Scientist: The target is a disks large-associated family protein from Geothrix.

Target sequence: MRAMWNATKPPLEWVDPMVRVPKYELHAGDEVLARLSLEPLCRTFATVETAEGRWTFKQTGILATLVHIREAGAGQDLAVFHPGFLGRGLLRFCDGETFQWRRAHHNGGWSFRDKDGRVLLTLRLEPSPPGEPWPRRTRAEVDITAEGRPNPRTPLLTAVGWFLMLLHPL

Starting minibinder: MSELLKKYKNAFVSSLDNMLDYIKSYGFNNDEARIFYNFAKEDFEELLELLEDEATEEDKEEMKKEHDKYMKKFKKYYEN

Colleague: Every structure and binding effect we discuss is computed, not measured.

Scientist: The binder's loop residue Asn29 has no steady target contact. Does the N29D variant retain less affinity than the start?

Colleague: No, it is predicted to hold more, and becomes the incumbent. Asp29 forms a salt bridge with target Lys115, so the added negative charge probably explains the gain.

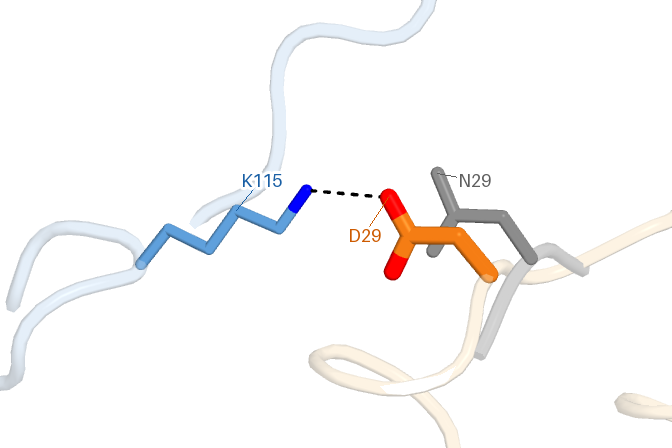
N29D beside target Lys115, with the old side chain gray, the new one orange and the target blue. Here and below, any dashes link polar atoms that lie close in one sampled model; the discussion ignores those that don't recur across predictions.

Scientist: Binder Tyr26, in helix 1, rests against target His82 and hydrogen-bonds through its backbone to Arg92. Binder Ala55, in a loop, has no lasting contact. Y26F with A55P would impair recognition. True?

Colleague: Not true; predicted recognition improves, and both carry forward. Phe26 keeps those contacts and also touches target Leu66, while Pro55 stays off the interface. A less polar ring may suit that patch, or proline may stiffen the loop, but neither substitution is tested alone.

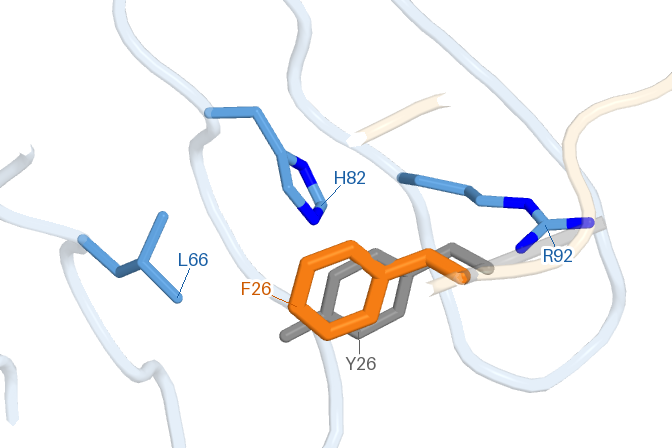
Y26F with target Leu66, His82 and Arg92.

Scientist: Ser15, in helix 1, lies against target Phe85. With S15F, is binding tightened or loosened?

Colleague: Greatly loosened, by the look of the prediction. Phe15 touches target Gly84 and Phe85, but binder Met19 loses Gly84 and binder Tyr22 loses its hydrogen bond to Pro83. The bulky ring probably shifts the helix.

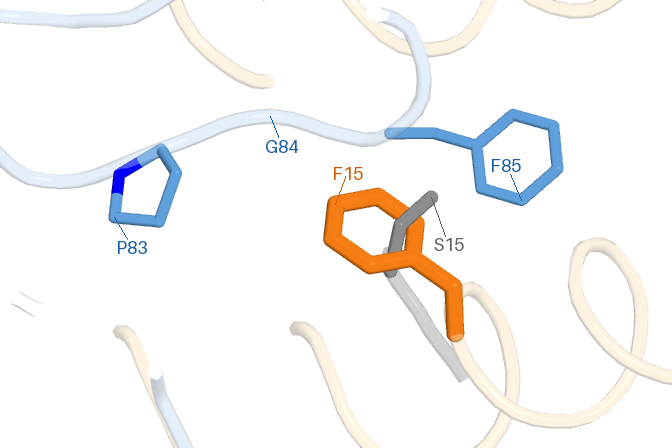
S15F with target Pro83, Gly84 and Phe85.

Scientist: In helix 2, Asp31 grazes target Lys115 and Leu47 packs against target Phe85. Were the binder to carry D31M and L47K, how would it fare?

Colleague: Likely far worse than the incumbent, with no reliable bound arrangement predicted. Putting a charge against Phe85's nonpolar ring could be costly, though the two effects cannot be separated.

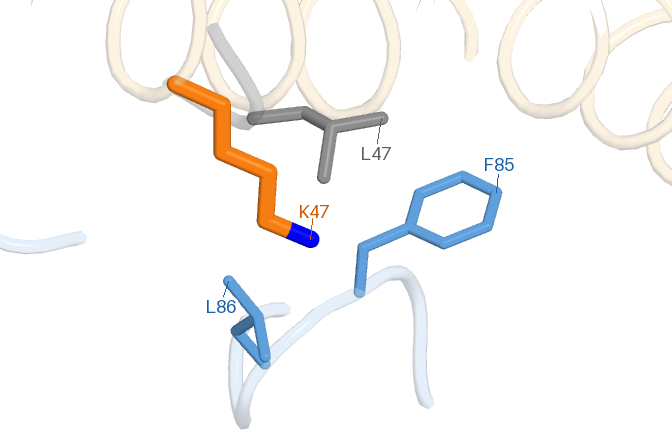
L47K with target Phe85 and Leu86.

Scientist: Asp43, in helix 2, touches target Phe85 and forms a salt bridge with Arg88. What happens with D43S?

Colleague: Predicted binding decreases. Ser43 still touches Phe85, but the salt bridge is gone, suggesting that the negative charge matters here.

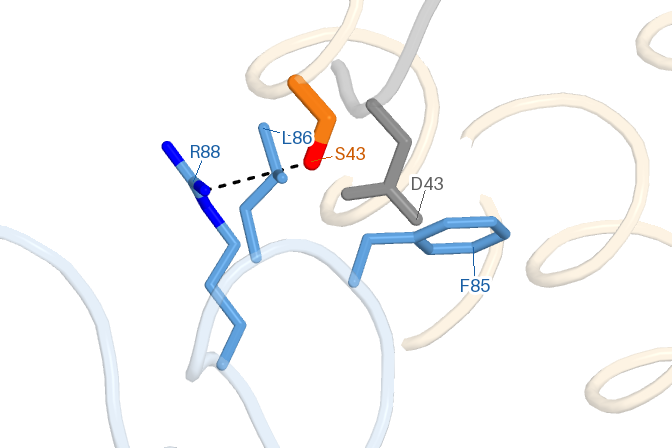
D43S with target Phe85, Leu86 and Arg88.

Scientist: Its neighbour Glu42 pairs with target Arg88 and Arg102. Does the E42A variant retain less affinity?

Colleague: No, it is predicted to retain about the same, and the incumbent stays. Ala42 loses both salt bridges and only brushes Arg88. Perhaps those bridges barely repay the cost of displacing water from the charges.

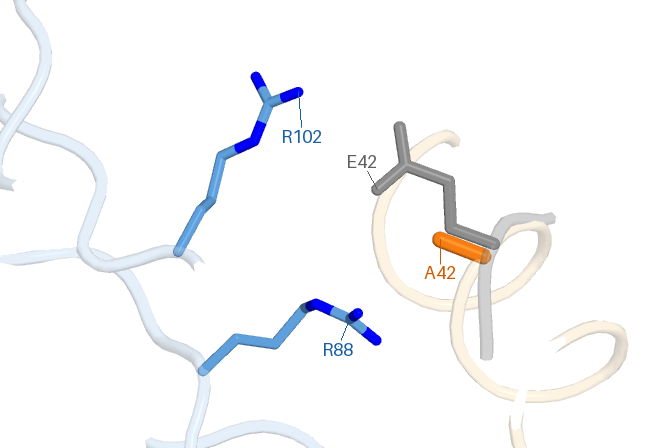
E42A with target Arg88 and Arg102.

Scientist: Phe39, in helix 2, lies across target Arg88, Gly89, Leu90 and Arg102. Is it true that F39M would impair recognition?

Colleague: True, predicted recognition suffers badly, and the binder cannot be placed with confidence. Flexible methionine probably cannot cover that surface as a broad, flat ring does.

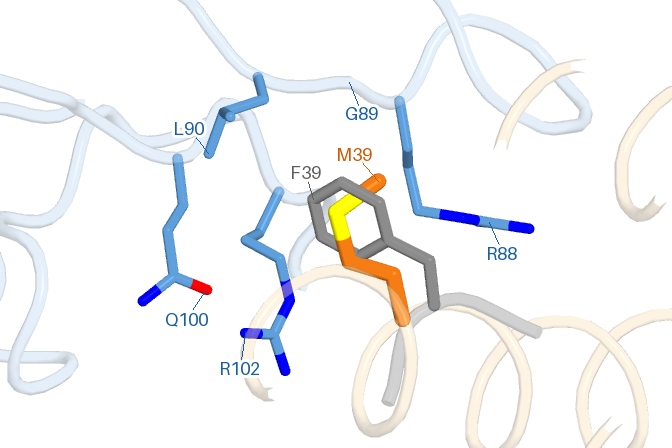
F39M with target Arg88, Gly89, Leu90, Gln100 and Arg102.

Scientist: Phe12, in helix 1, meets target Phe85. Does F12A tighten or loosen binding?

Colleague: It loosens it sharply in the prediction, leaving no trustworthy complex. Alanine's methyl group is presumably too small to replace the packing between two rings.

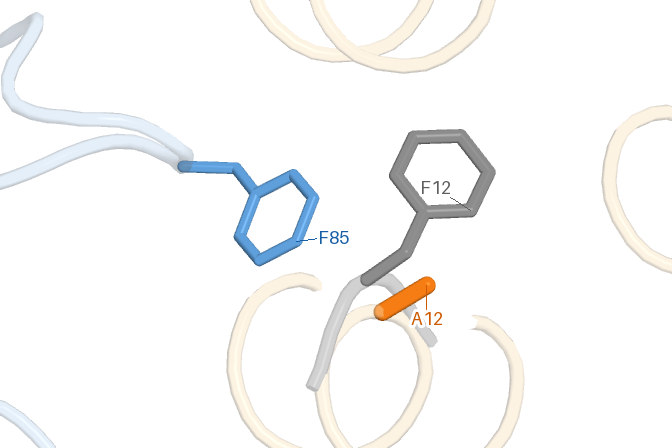
F12A with target Phe85.

Scientist: Tyr22, also in helix 1, touches target Leu66, His82 and Pro83, and hydrogen-bonds to Pro83's backbone. How would a binder carrying Y22W fare?

Colleague: Far better, by prediction, and it becomes the incumbent. Trp22 gives up the hydrogen bond but keeps that packing and reaches target Thr65. Among other shifts, binder Ser15 gains a hydrogen bond to target Phe85's backbone, while binder Phe26 leaves Leu66. The larger ring system probably fills this patch more fully.

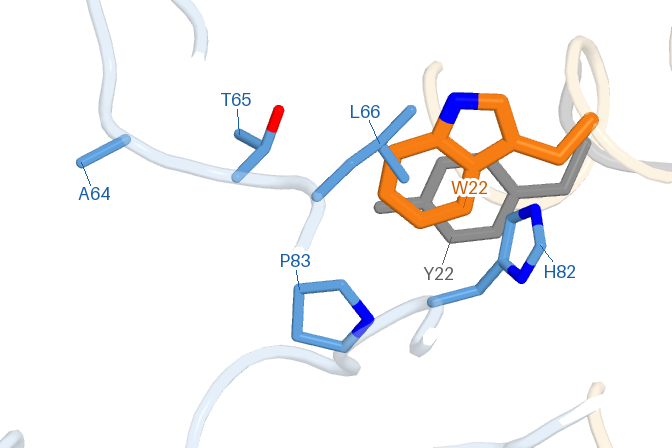
Y22W with target Ala64, Thr65, Leu66, His82 and Pro83.

Scientist: Met19, one helical turn away, now only skims target Pro83 and Gly84. If M19H goes in, what happens to binding?

Colleague: Computed binding falls steeply, even though His19 hydrogen-bonds to Pro83's backbone and packs against Gly84. The contacts don't explain this; burying a polar ring may cost more than the bond returns.

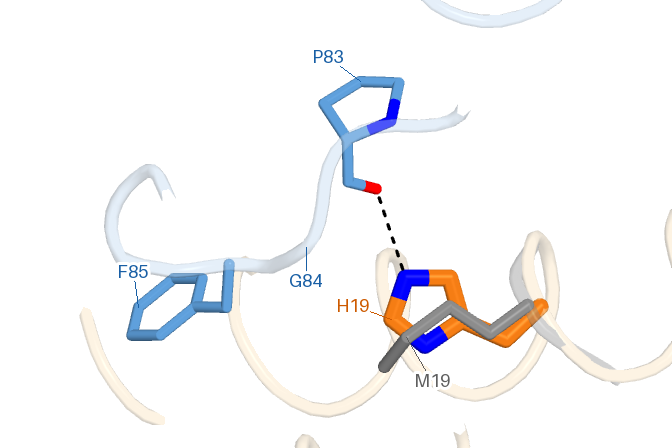
M19H with target Pro83, Gly84 and Phe85.

Scientist: Binder Phe12 still sits against target Phe85. Does the F12G variant retain less affinity than the incumbent?

Colleague: Yes, far less is predicted, and no dependable placement emerges. Glycine may weaken the helix, but alanine's similar result points to the missing ring.

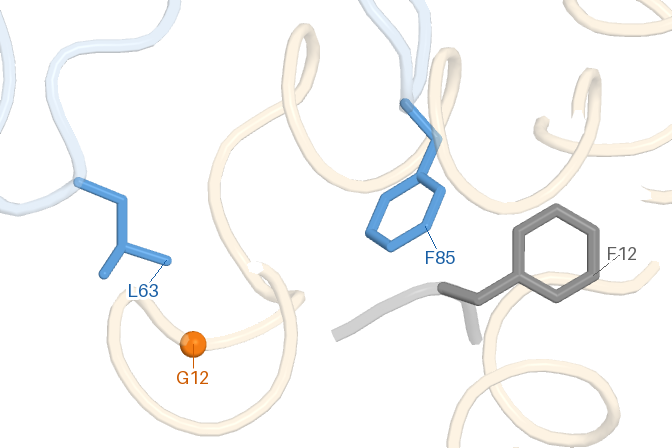
F12G laid onto the earlier design's pose, with target Leu63 and Phe85.

Scientist: With Trp22 in place, binder Glu42 still bridges target Arg88 and Arg102. E42A would now impair recognition. True?

Colleague: Not true; predicted recognition stays roughly steady, and the incumbent keeps Glu42. Ala42 again just grazes Arg88, which supports the idea that these bridges add little.

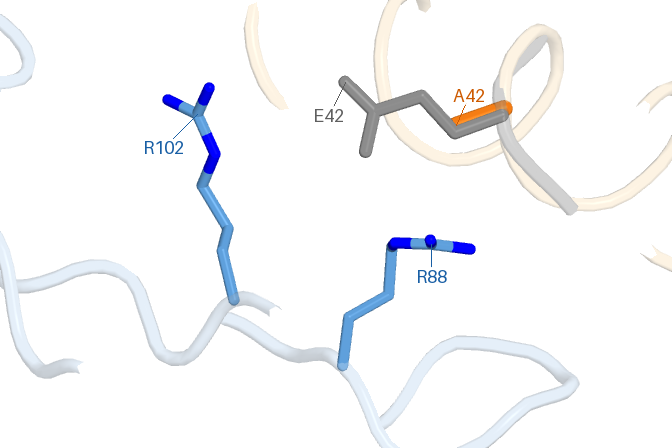
E42A with target Arg88 and Arg102.

Scientist: Gly27, in the binder's loop after helix 1, scarcely reaches target Arg92. With G27Y, is binding tightened or loosened?

Colleague: Loosened, going by the prediction. Tyr27 makes the same faint contact, so the interface offers no explanation. The loop may need a backbone shape that glycine adopts more easily.

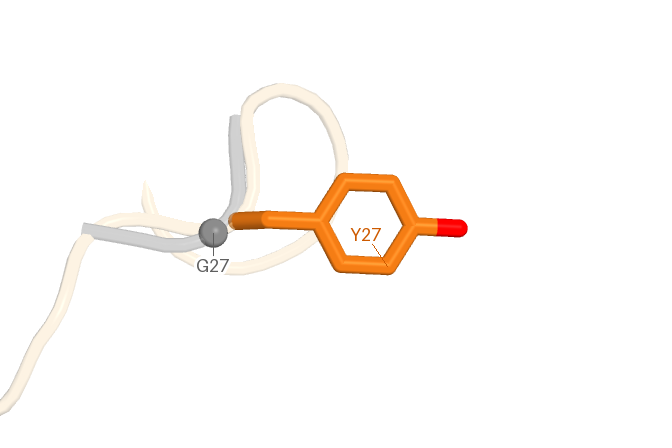
G27Y, with no target residue close enough to draw.

Scientist: Binder Asp29 pairs with target Lys115. Glu32, in helix 2, touches target Leu90 and Lys115, hydrogen-bonds to Thr98 and forms a salt bridge with Arg92. How would the binder fare with D29W and E32L?

Colleague: Likely far worse; the prediction settles on no convincing complex. Removing two acids that face positive residues is a plausible cause, though each substitution's share is unknown.

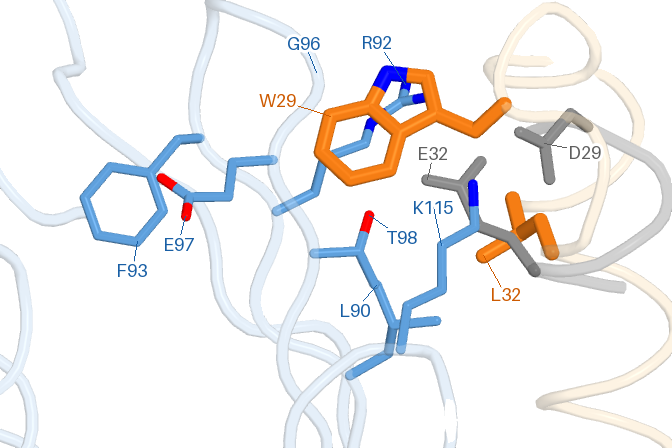
E32L and D29W laid onto the earlier design's pose, with target Leu90, Arg92, Thr98 and Lys115.

Scientist: Ile35, in helix 2, nestles against target Leu90, Gln100 and Lys115. What does I35Y do to binding?

Colleague: Predicted binding drops greatly. Tyr35 keeps Leu90 and Gln100 and hydrogen-bonds to Lys115's backbone, but binder Asp29 and Asp31 both lose that lysine. The longer side chain seems to disrupt its neighbours' contacts.

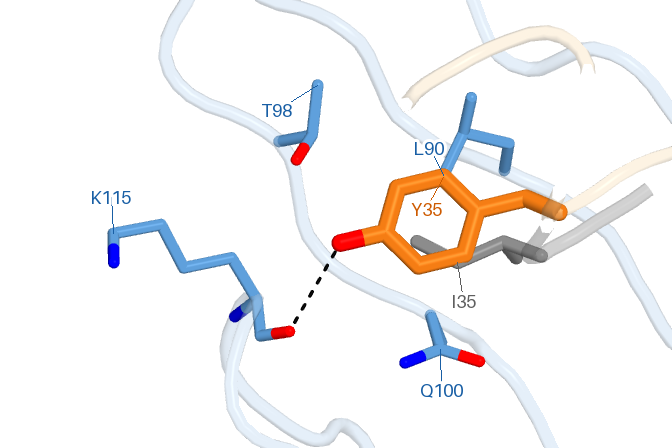
I35Y with target Leu90, Thr98, Gln100 and Lys115.

Scientist: Along helix 2, Glu42 pairs with target Arg88 and Arg102, and Glu46 with target Arg88 and Arg103. Does the variant with E42F and E46R retain less affinity?

Colleague: Yes, much less, as modelled. Those bridges vanish: Phe42 merely brushes Arg88, and Arg46 rests on target Leu86. Since position 42 tolerates alanine, charge reversal at 46 is the likelier cause, but phenylalanine's bulk could also contribute.

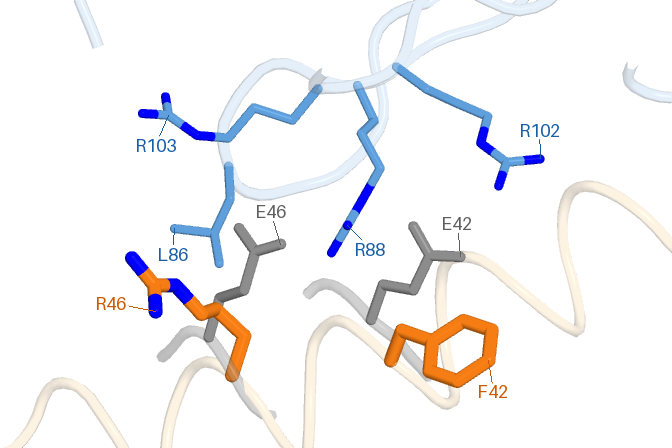
E46R and E42F with target Leu86, Arg88, Arg102 and Arg103.

Scientist: Which design ranks best overall?

Colleague: The one carrying Y22W, Y26F, N29D and A55P, which is predicted to bind far better than the start, with a confidently modelled interface.

Its sequence: MSELLKKYKNAFVSSLDNMLDWIKSFGFDNDEARIFYNFAKEDFEELLELLEDEPTEEDKEEMKKEHDKYMKKFKKYYEN

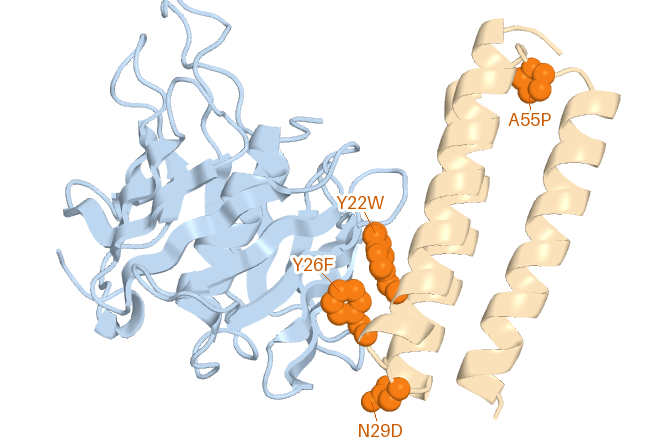
The whole final complex, target pale blue and binder pale orange, with side chains that differ from the start as orange spheres.

Scientist: What does this target want from a binder?

Colleague: The predictions favor aromatic packing: binder Trp22 across target Thr65, Leu66, His82 and Pro83, binder Phe12 against target Phe85, and binder Phe39 over target Gly89 and Leu90. The binder's Phe26 and Leu47 extend that nonpolar face, though their evidence comes from paired substitutions.

They also favor acids facing the target's positive residues, most clearly binder Asp29 at Lys115 and Asp43 at Arg88. Binder Glu32 and Glu46 probably help too, whereas Glu42 appears dispensable.

On the binder, they argue against large rings at 15 and 35, histidine at 19, tyrosine in place of Gly27, and losing the rings at 12 or 39. Positive charges at 46 and 47 are also suspect.